Minibinder replacements against a ricin B lectin domain-containing protein

The target is a ricin B lectin domain-containing protein from Gammaproteobacteria.

Target sequence: MFKRFLMIGALALSLQANAGGVTNSGKISQMYVNAGWTMVHLPNLVTTVQGSKNNPDSCDNNHWYVIEPSDQNYTTMHSTLMTAQIAEKSVHFWVSGCGGQNRKYPKIASIWLNT

Starting minibinder: NDPFFPDDDDGETEEQERQDEQAFAIAMATANPGEKLALLLAALSTPKGKRVLFNYLKKQLSQ

Predicted starting complex, target first:
Amino acid sequence: MFKRFLMIGALALSLQANAGGVTNSGKISQMYVNAGWTMVHLPNLVTTVQGSKNNPDSCDNNHWYVIEPSDQNYTTMHSTLMTAQIAEKSVHFWVSGCGGQNRKYPKIASIWLNT
Amino acid sequence: NDPFFPDDDDGETEEQERQDEQAFAIAMATANPGEKLALLLAALSTPKGKRVLFNYLKKQLSQ
């Protein structure tokens, strides 16, 4: 009994970790910036299945992707996203966790700029 | 829906273009010199980027 509770407790702590994953590629159709975050819209990454490739952490929305000013490399990531958007280049992401308003959106951790 | 975000409509509008221009201005204000050069070259590479850059410069000159 006691060992089983410790094993279940350890698995529950592991289940709290963000799953993360690599998205499909797409172009940024729109950028939105407010005091709390930068958001990018990639309609070609949309999927209706939560927990799928583009939304591995089952965030409530998977049409918008987010970076936040508290992210270590925020200004470079914002600049990279803006560069990709105006140059009309495809990107893809490593997403990990959920962020933005009410933590609704997949959070970008890495950006591949496809040239 | 979220009061800070637009709907999932992906059509381009004048408001969406203004939001992109604001994002560009923020990028220019915070970028290091190398990133600024990359932004300028990227803008010059497409008709959309040129429009965003032209509107940015027009706004800077009117200040």

All structures and binding effects described here are computed predictions, not measurements.

Round 1. E35R replaces a glutamate in binder helix 2 that hydrogen-bonds to target Thr76. Computed binding goes down sharply, and the variant cannot be placed reliably on the target. Arginine is longer and positively charged, and either property may suit this site poorly. The starting design remains the incumbent.

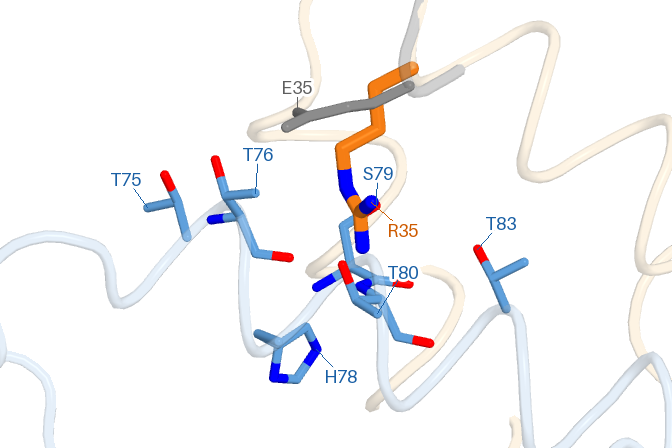
E35R overlaid on the incumbent's pose, with the old side chain gray, the new one orange and target residues, including Thr76 and Ser79, blue. Dashes in these pictures mark polar contacts in a single prediction; the text counts only contacts that most of the models share.

Round 2. In F4H/Q16E/D20N/L39W, binder Phe4 starts against target Tyr32, Gln16 against target Gln30, and Leu39 against target Met82 and Thr83. Binder Asp20 hydrogen-bonds to the target's Gln85 and Met31 backbone. The set is predicted to impair binding severely, leaving no dependable complex. Tryptophan may crowd the target helix, but its effect is not isolated.

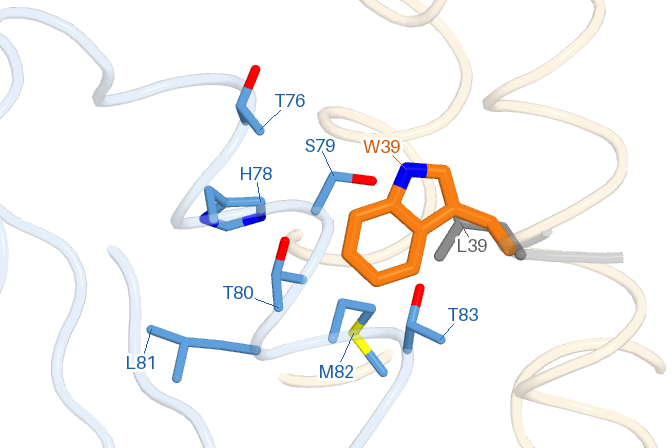
L39W overlaid on the incumbent's pose, near target Met82 and Thr83.

Round 3. Q19Y/E35N/A43F/K48Q changes binder Gln19, which hydrogen-bonds to target Gln30 and lies against target Tyr32, and Glu35, the partner of target Thr76. Binder Ala43 and Lys48 only graze the target. The modelled interaction gets much weaker, with no trustworthy arrangement of the chains. Disrupted hydrogen bonds and added aromatic bulk are both plausible causes.

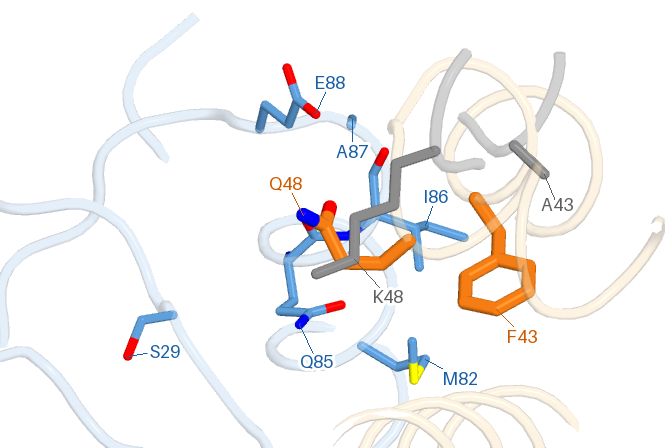
K48Q and A43F overlaid on the incumbent's pose, near target Gln85, Ile86 and Glu88.

Round 4. P3D/G49N alters a loop proline that brushes target Gln101 and a helix 3 glycine that brushes target Ile86. Computed binding falls steeply, and the binder's placement becomes uncertain. Such marginal contacts do not explain the loss, although asparagine may need room that glycine does not.

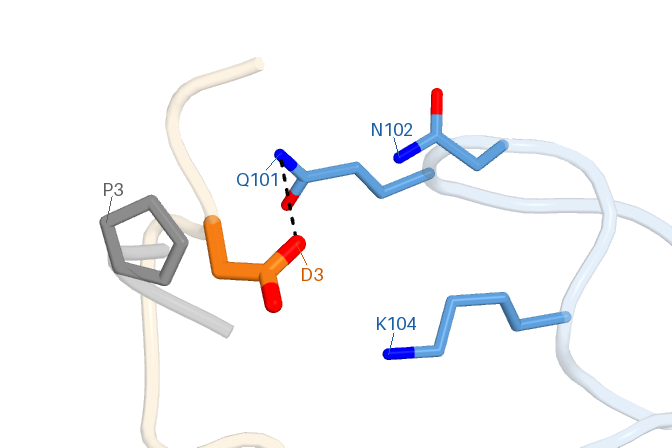
P3D with target Gln101, Asn102 and Lys104.

Round 5. Q16E, now alone, turns an amide into an acid where binder helix 1 rests on target Gln30. It is predicted to impair binding. Glu16 still touches the same residue, so the cost may come from partly burying a charge or losing the amide's ability to donate hydrogen bonds.

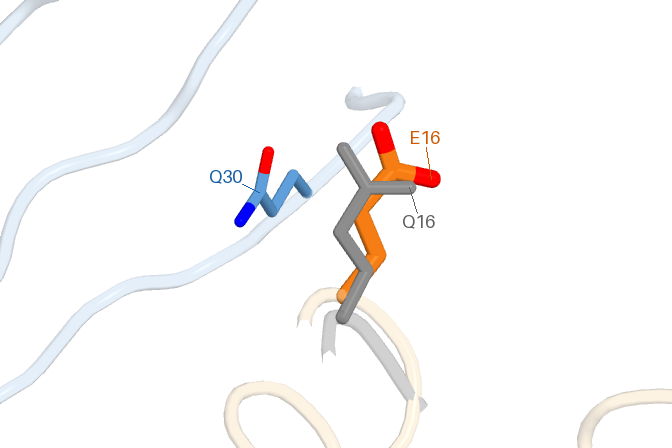
Q16E with target Gln30.

Round 6. D8Q/D10H/E35L/T46Y replaces binder Asp8, Glu35 and Thr46, which hydrogen-bond to the target's His63, Thr76 and Ile86 backbone respectively, along with the peripheral Asp10. The modelled interaction weakens greatly. No reliable complex emerges, possibly because leucine cannot supply a side-chain hydrogen bond and tyrosine holds its hydroxyl much farther out than threonine.

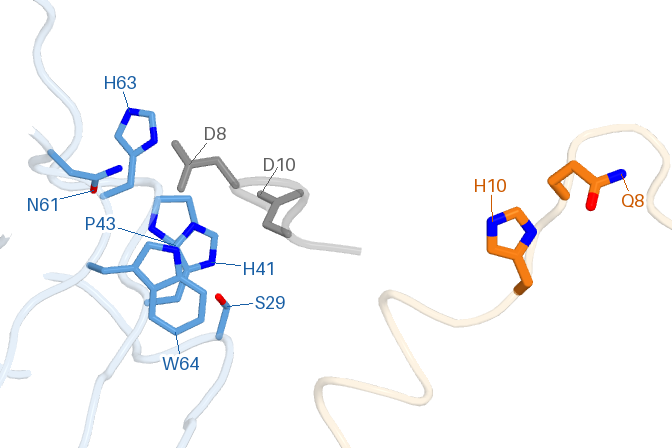
D8Q and D10H overlaid on the incumbent's pose, near target His41 and His63.

Round 7. K48R keeps the positive charge on a helix 3 residue that skims target Ser29, Gln85 and Glu88. Computed binding drops a long way, and no convincing placement is found. The broader guanidinium group might fit badly, but lysine's faint contacts offer no clear explanation.

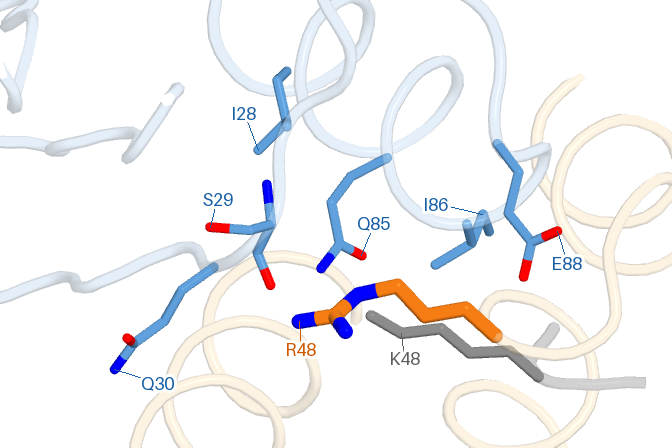
K48R overlaid on the incumbent's pose, near target Ser29, Gln85 and Glu88.

Round 8. P6D replaces a proline in the binder's N-terminal loop that sits against target Tyr32 and Trp64. The modelled interaction gets much stronger, and this variant becomes the incumbent. Asp6 itself makes no lasting contact. Instead, binder Asn1 meets target Gln101, while binder Asp2 rests on target Tyr32 and hydrogen-bonds through its backbone to target Gln101. Removing proline's backbone constraint probably lets the loop settle more favorably.

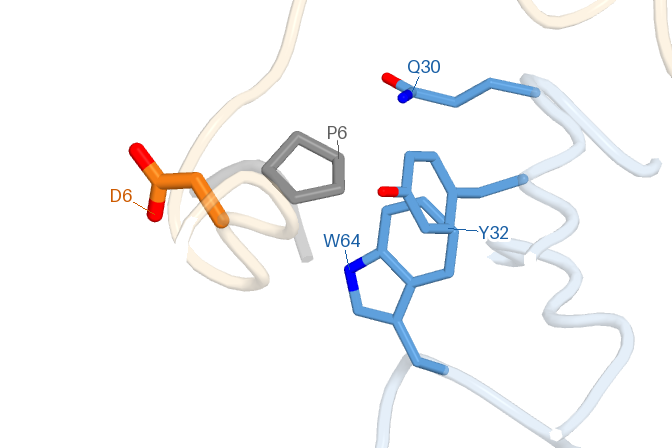
P6D with target Gln30, Tyr32 and Trp64.

Round 9. Q16S/K48H changes binder Gln16, which now hydrogen-bonds to target Gln30, and the lightly engaged Lys48. The pair is predicted to impair binding substantially. Ser16 still touches target Gln30 but loses the bond, perhaps for lack of reach. His48 bonds to target Gln85 and contacts target Ile86, and binder Asp9 gains bonds to target His41 and His63. These additions evidently do not compensate.

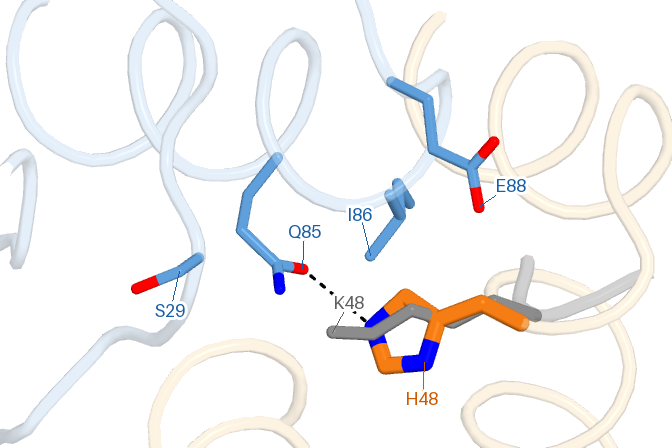
K48H with target Gln85, Ile86 and Glu88.

Round 10. D2N/Q19I/F24Y/K48S alters binder Asp2, now hydrogen-bonded to target Tyr32, Asn34 and Gln101. Binder Gln19 lies on target Tyr32, Phe24 on target Met82 and Ile86, and Lys48 at the rim. Computed binding goes far down, without a well-defined complex. Neutralizing the aspartate or bringing a hydroxyl to a nonpolar patch could each contribute.

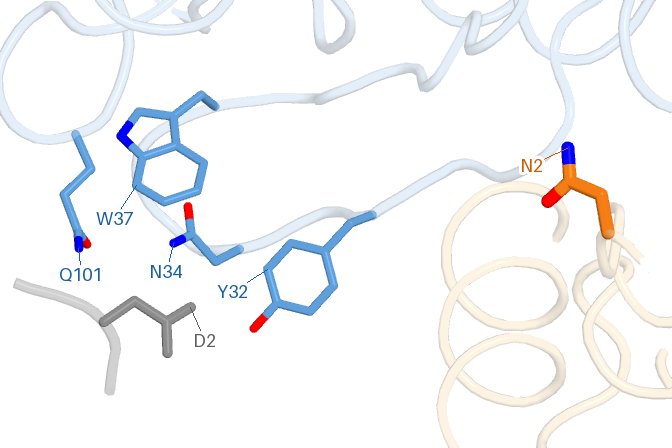
D2N overlaid on the incumbent's pose, near target Tyr32, Asn34 and Gln101.

Round 11. A42N enlarges a helix 2 alanine nestled against target Thr83, Ile86 and Ala87. The result is a much weaker modelled interaction and an unresolved binding position. A polar amide probably lacks both room and hydrogen-bond partners on this largely nonpolar surface.

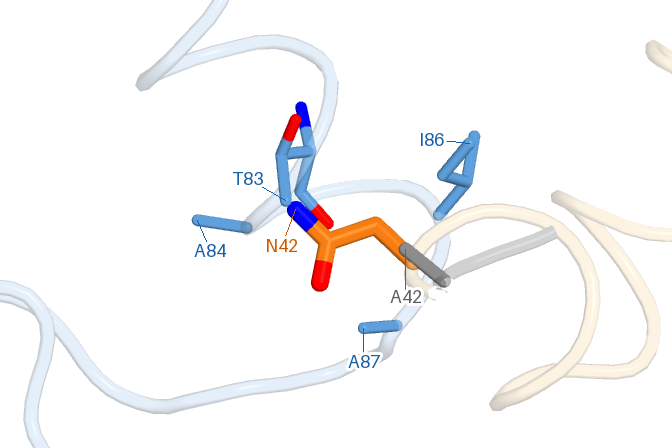
A42N overlaid on the incumbent's pose, near target Thr83, Ile86 and Ala87.

Round 12. Q22K/I26V acts on helix 1, where binder Gln22 just reaches target Val33 and Ile26 contacts target Val33 and His78. Computed binding goes up, and both replacements join the incumbent. Lys22 hydrogen-bonds to the backbone of target Val33, while Val26 keeps only the contact with target His78. Lysine's reach toward a backbone carbonyl may help, and the smaller valine may make room, but neither is tested alone.

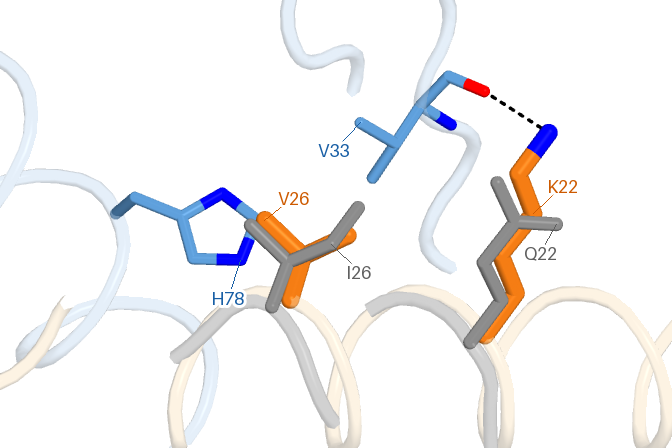
I26V and Q22K with target Val33 and His78.

Round 13. In E17Q/A27G/A31G/L41S, binder Ala27 starts against target Met82 and Ala31 grazes target Ser79, while binder Glu17 and Leu41 have no persistent target partner. The combination is predicted to impair binding heavily, and the docking becomes unreliable. Gly27 may cost both packing and helix stability, and Ser41 could loosen the binder's own fold.

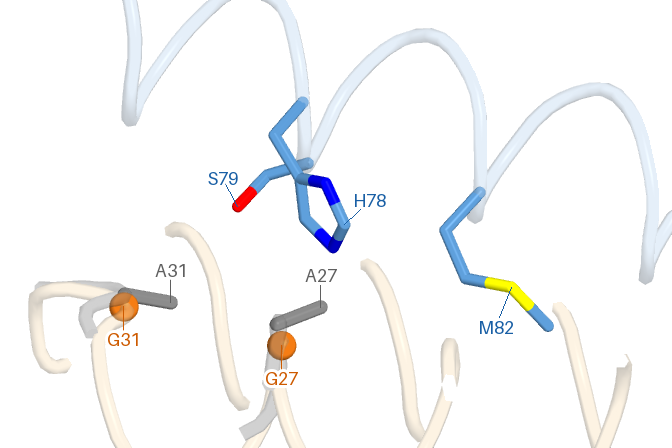
A27G and A31G with target His78, Ser79 and Met82.

Round 14. F5A/D7V/F24M/K59R replaces binder Phe5, which lies among target Tyr32, Met39, Trp64 and Tyr105, and Asp7, which hydrogen-bonds to target Asn61, Trp64 and Tyr105 and forms a salt bridge with target Lys104. Binder Phe24 touches target Met82 and Ile86; Lys59 has no stable contact. Computed binding is essentially unchanged, so the incumbent stays. Val7 takes over Phe5's partners, the Ala5 backbone bonds to target Tyr32 and Asn34 in place of binder Asp2, and Met24 retains target Met82. The loop apparently shifts, covering the same hydrophobic patch with a different residue.

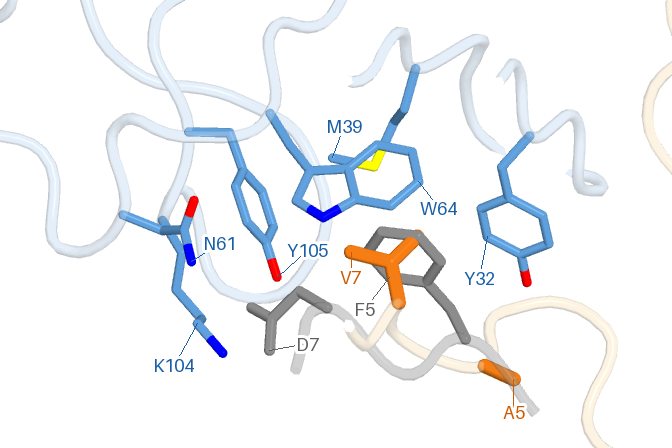
D7V and F5A with target Tyr32, Trp64, Lys104 and Tyr105.

Round 15. A23K replaces a helix 1 alanine that sits on target Met31 and hydrogen-bonds through its backbone to target His78. The modelled interaction becomes far weaker, with no credible binding geometry. The helix probably approaches too closely here to accommodate a long, charged side chain.

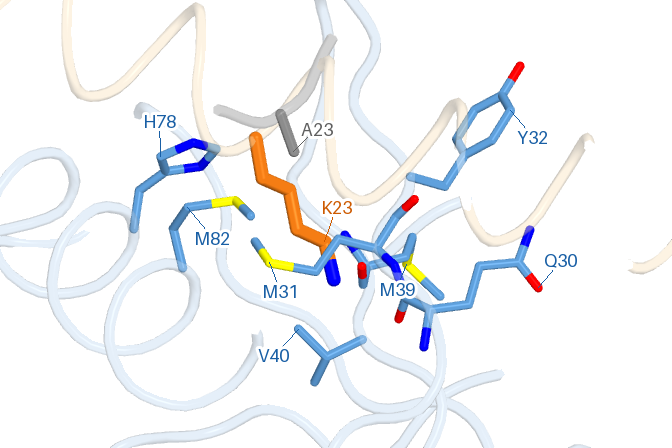
A23K overlaid on the incumbent's pose, near target Met31, His78 and Met82.

Round 16. E35Q neutralizes the binder glutamate that hydrogen-bonds to target Thr76 and now also touches target Ser79. Computed binding holds about level, and the replacement is not carried forward. Gln35 keeps the hydrogen bond. Taken with E35R, this suggests that side-chain length and a hydrogen-bond acceptor matter more than negative charge.

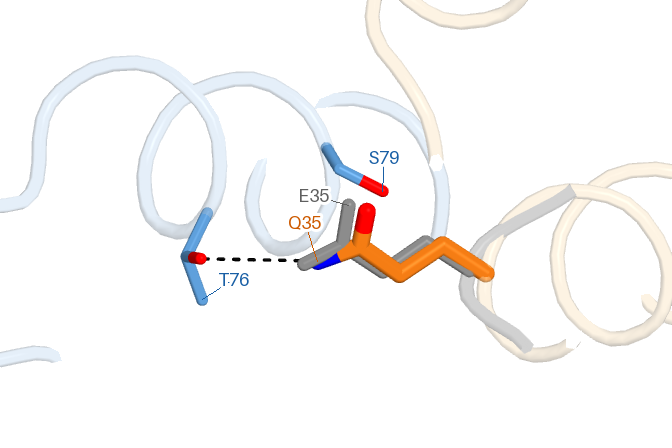
E35Q with target Thr76 and Ser79.

Round 17. A23Y puts an aromatic ring in place of the alanine beside target Met31 and His78. It is predicted to impair binding greatly, and the complex cannot be modelled with confidence. Since tyrosine and lysine differ chemically yet fare alike, size is the likely problem.

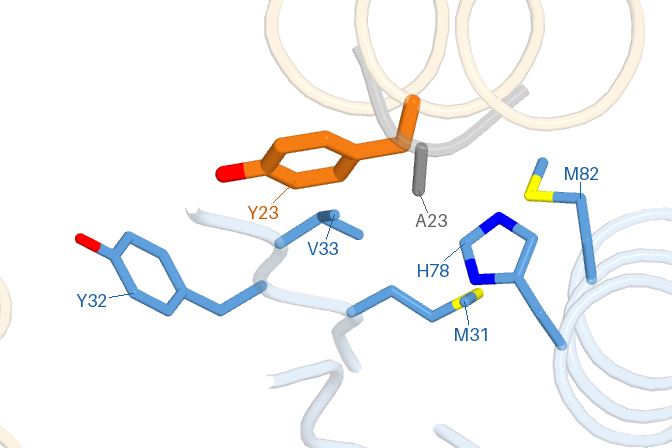
A23Y with target Met31, His78 and Met82.

Round 18. F5Y/E35Y/A42G/T46L changes binder Phe5 on the target's aromatic patch, Glu35 at target Thr76, Ala42 against target Thr83 and Ile86, and Thr46, which bonds to the target's Ile86 backbone. Computed binding declines sharply, leaving no reliable placement. Leucine lacks threonine's hydroxyl and either tyrosine may fit poorly, but the effects cannot be separated.

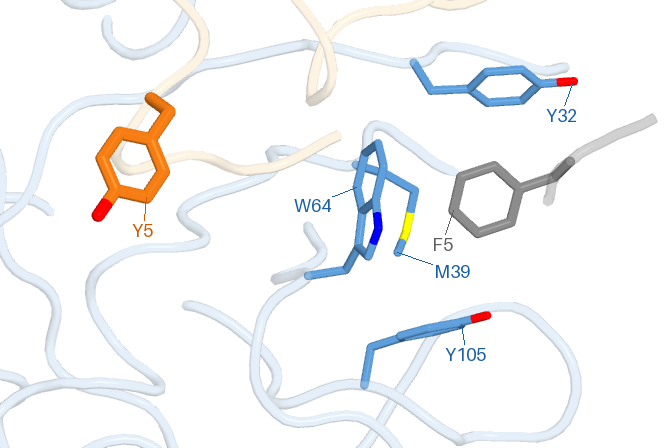
F5Y overlaid on the incumbent's pose, near target Tyr32, Met39, Trp64 and Tyr105.

Round 19. D8A/E14P/D20N/A31G replaces binder Asp20, hydrogen-bonded to the target's Gln85 and Met31 backbone, and Ala31, which brushes target Ser79. Binder Asp8 and Glu14 have no lasting target contact in the incumbent. The modelled interaction gets stronger, and the whole set is kept. Asn20 preserves the hydrogen bonds, Ala8 grazes target Trp64, and Pro14 and Gly31 make no consistent contact. Binder Asp9 gains bonds to target His41 and His63, while binder Phe24 and Ala42 lose their packing against target Ile86. A better-seated loop or reduced negative charge may help, though no single replacement can be credited.

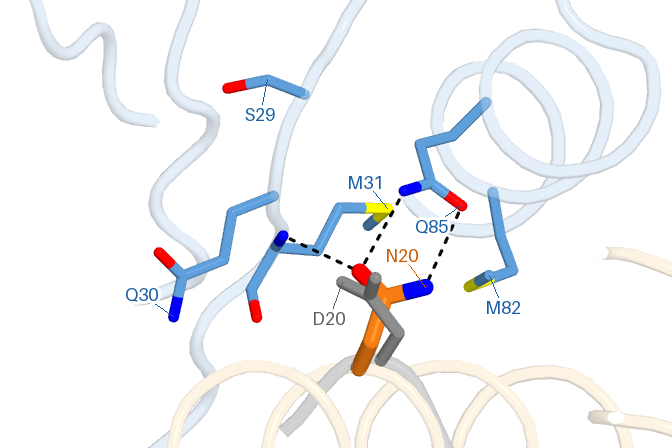
D20N with target Gln30, Met31 and Gln85.

The best design overall carries P6D/D8A/E14P/D20N/Q22K/I26V/A31G. Its predicted binding is far stronger than that of the start, and its interface is modelled with confidence.

Final sequence: NDPFFDDADDGETPEQERQNEKAFAVAMATGNPGEKLALLLAALSTPKGKRVLFNYLKKQLSQ

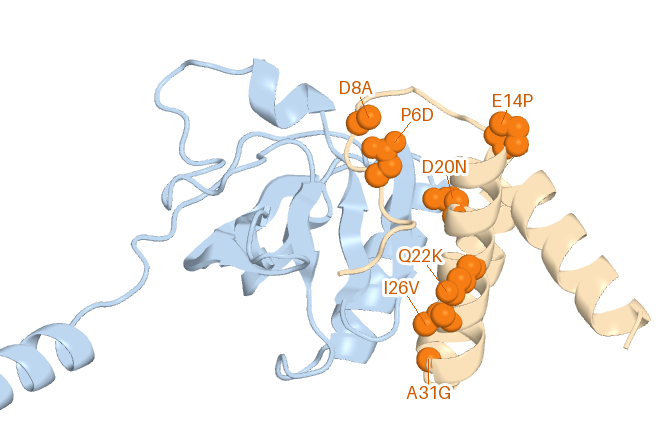
The whole final complex, with the target pale blue, the binder pale orange and side chains that differ from the start as orange spheres.

The predictions favor an N-terminal binder loop that covers target Tyr32, Met39, Trp64 and Tyr105 with a hydrophobic side chain, here Phe5. Aspartates supply the surrounding polar contacts: binder Asp2 with target Tyr32 and Asn34, Asp7 with target Asn61, Lys104 and Tyr105, and Asp9 with target His41 and His63. Aspartate is strongly preferred over proline at position 6, apparently for the loop shape it allows.

Along binder helix 1, the models favor glutamine at 16 for target Gln30, asparagine or aspartate at 20 for the target's Met31 backbone and Gln85, and Lys22 paired with Val26 near target Val33 and His78. Position 23 is best kept as small as alanine. Nonpolar binder residues Phe24, Ala27 and Leu39 cover target Met82, while Ala43 and Val52 meet target Ile86. Glutamate or glutamine at 35 bonds to target Thr76, and binder Thr46 bonds to the target's Ile86 backbone.

The clearest things to avoid, each predicted to impair binding on its own, are large side chains at binder position 23, asparagine at 42, glutamate at 16, and arginine at 35 or 48.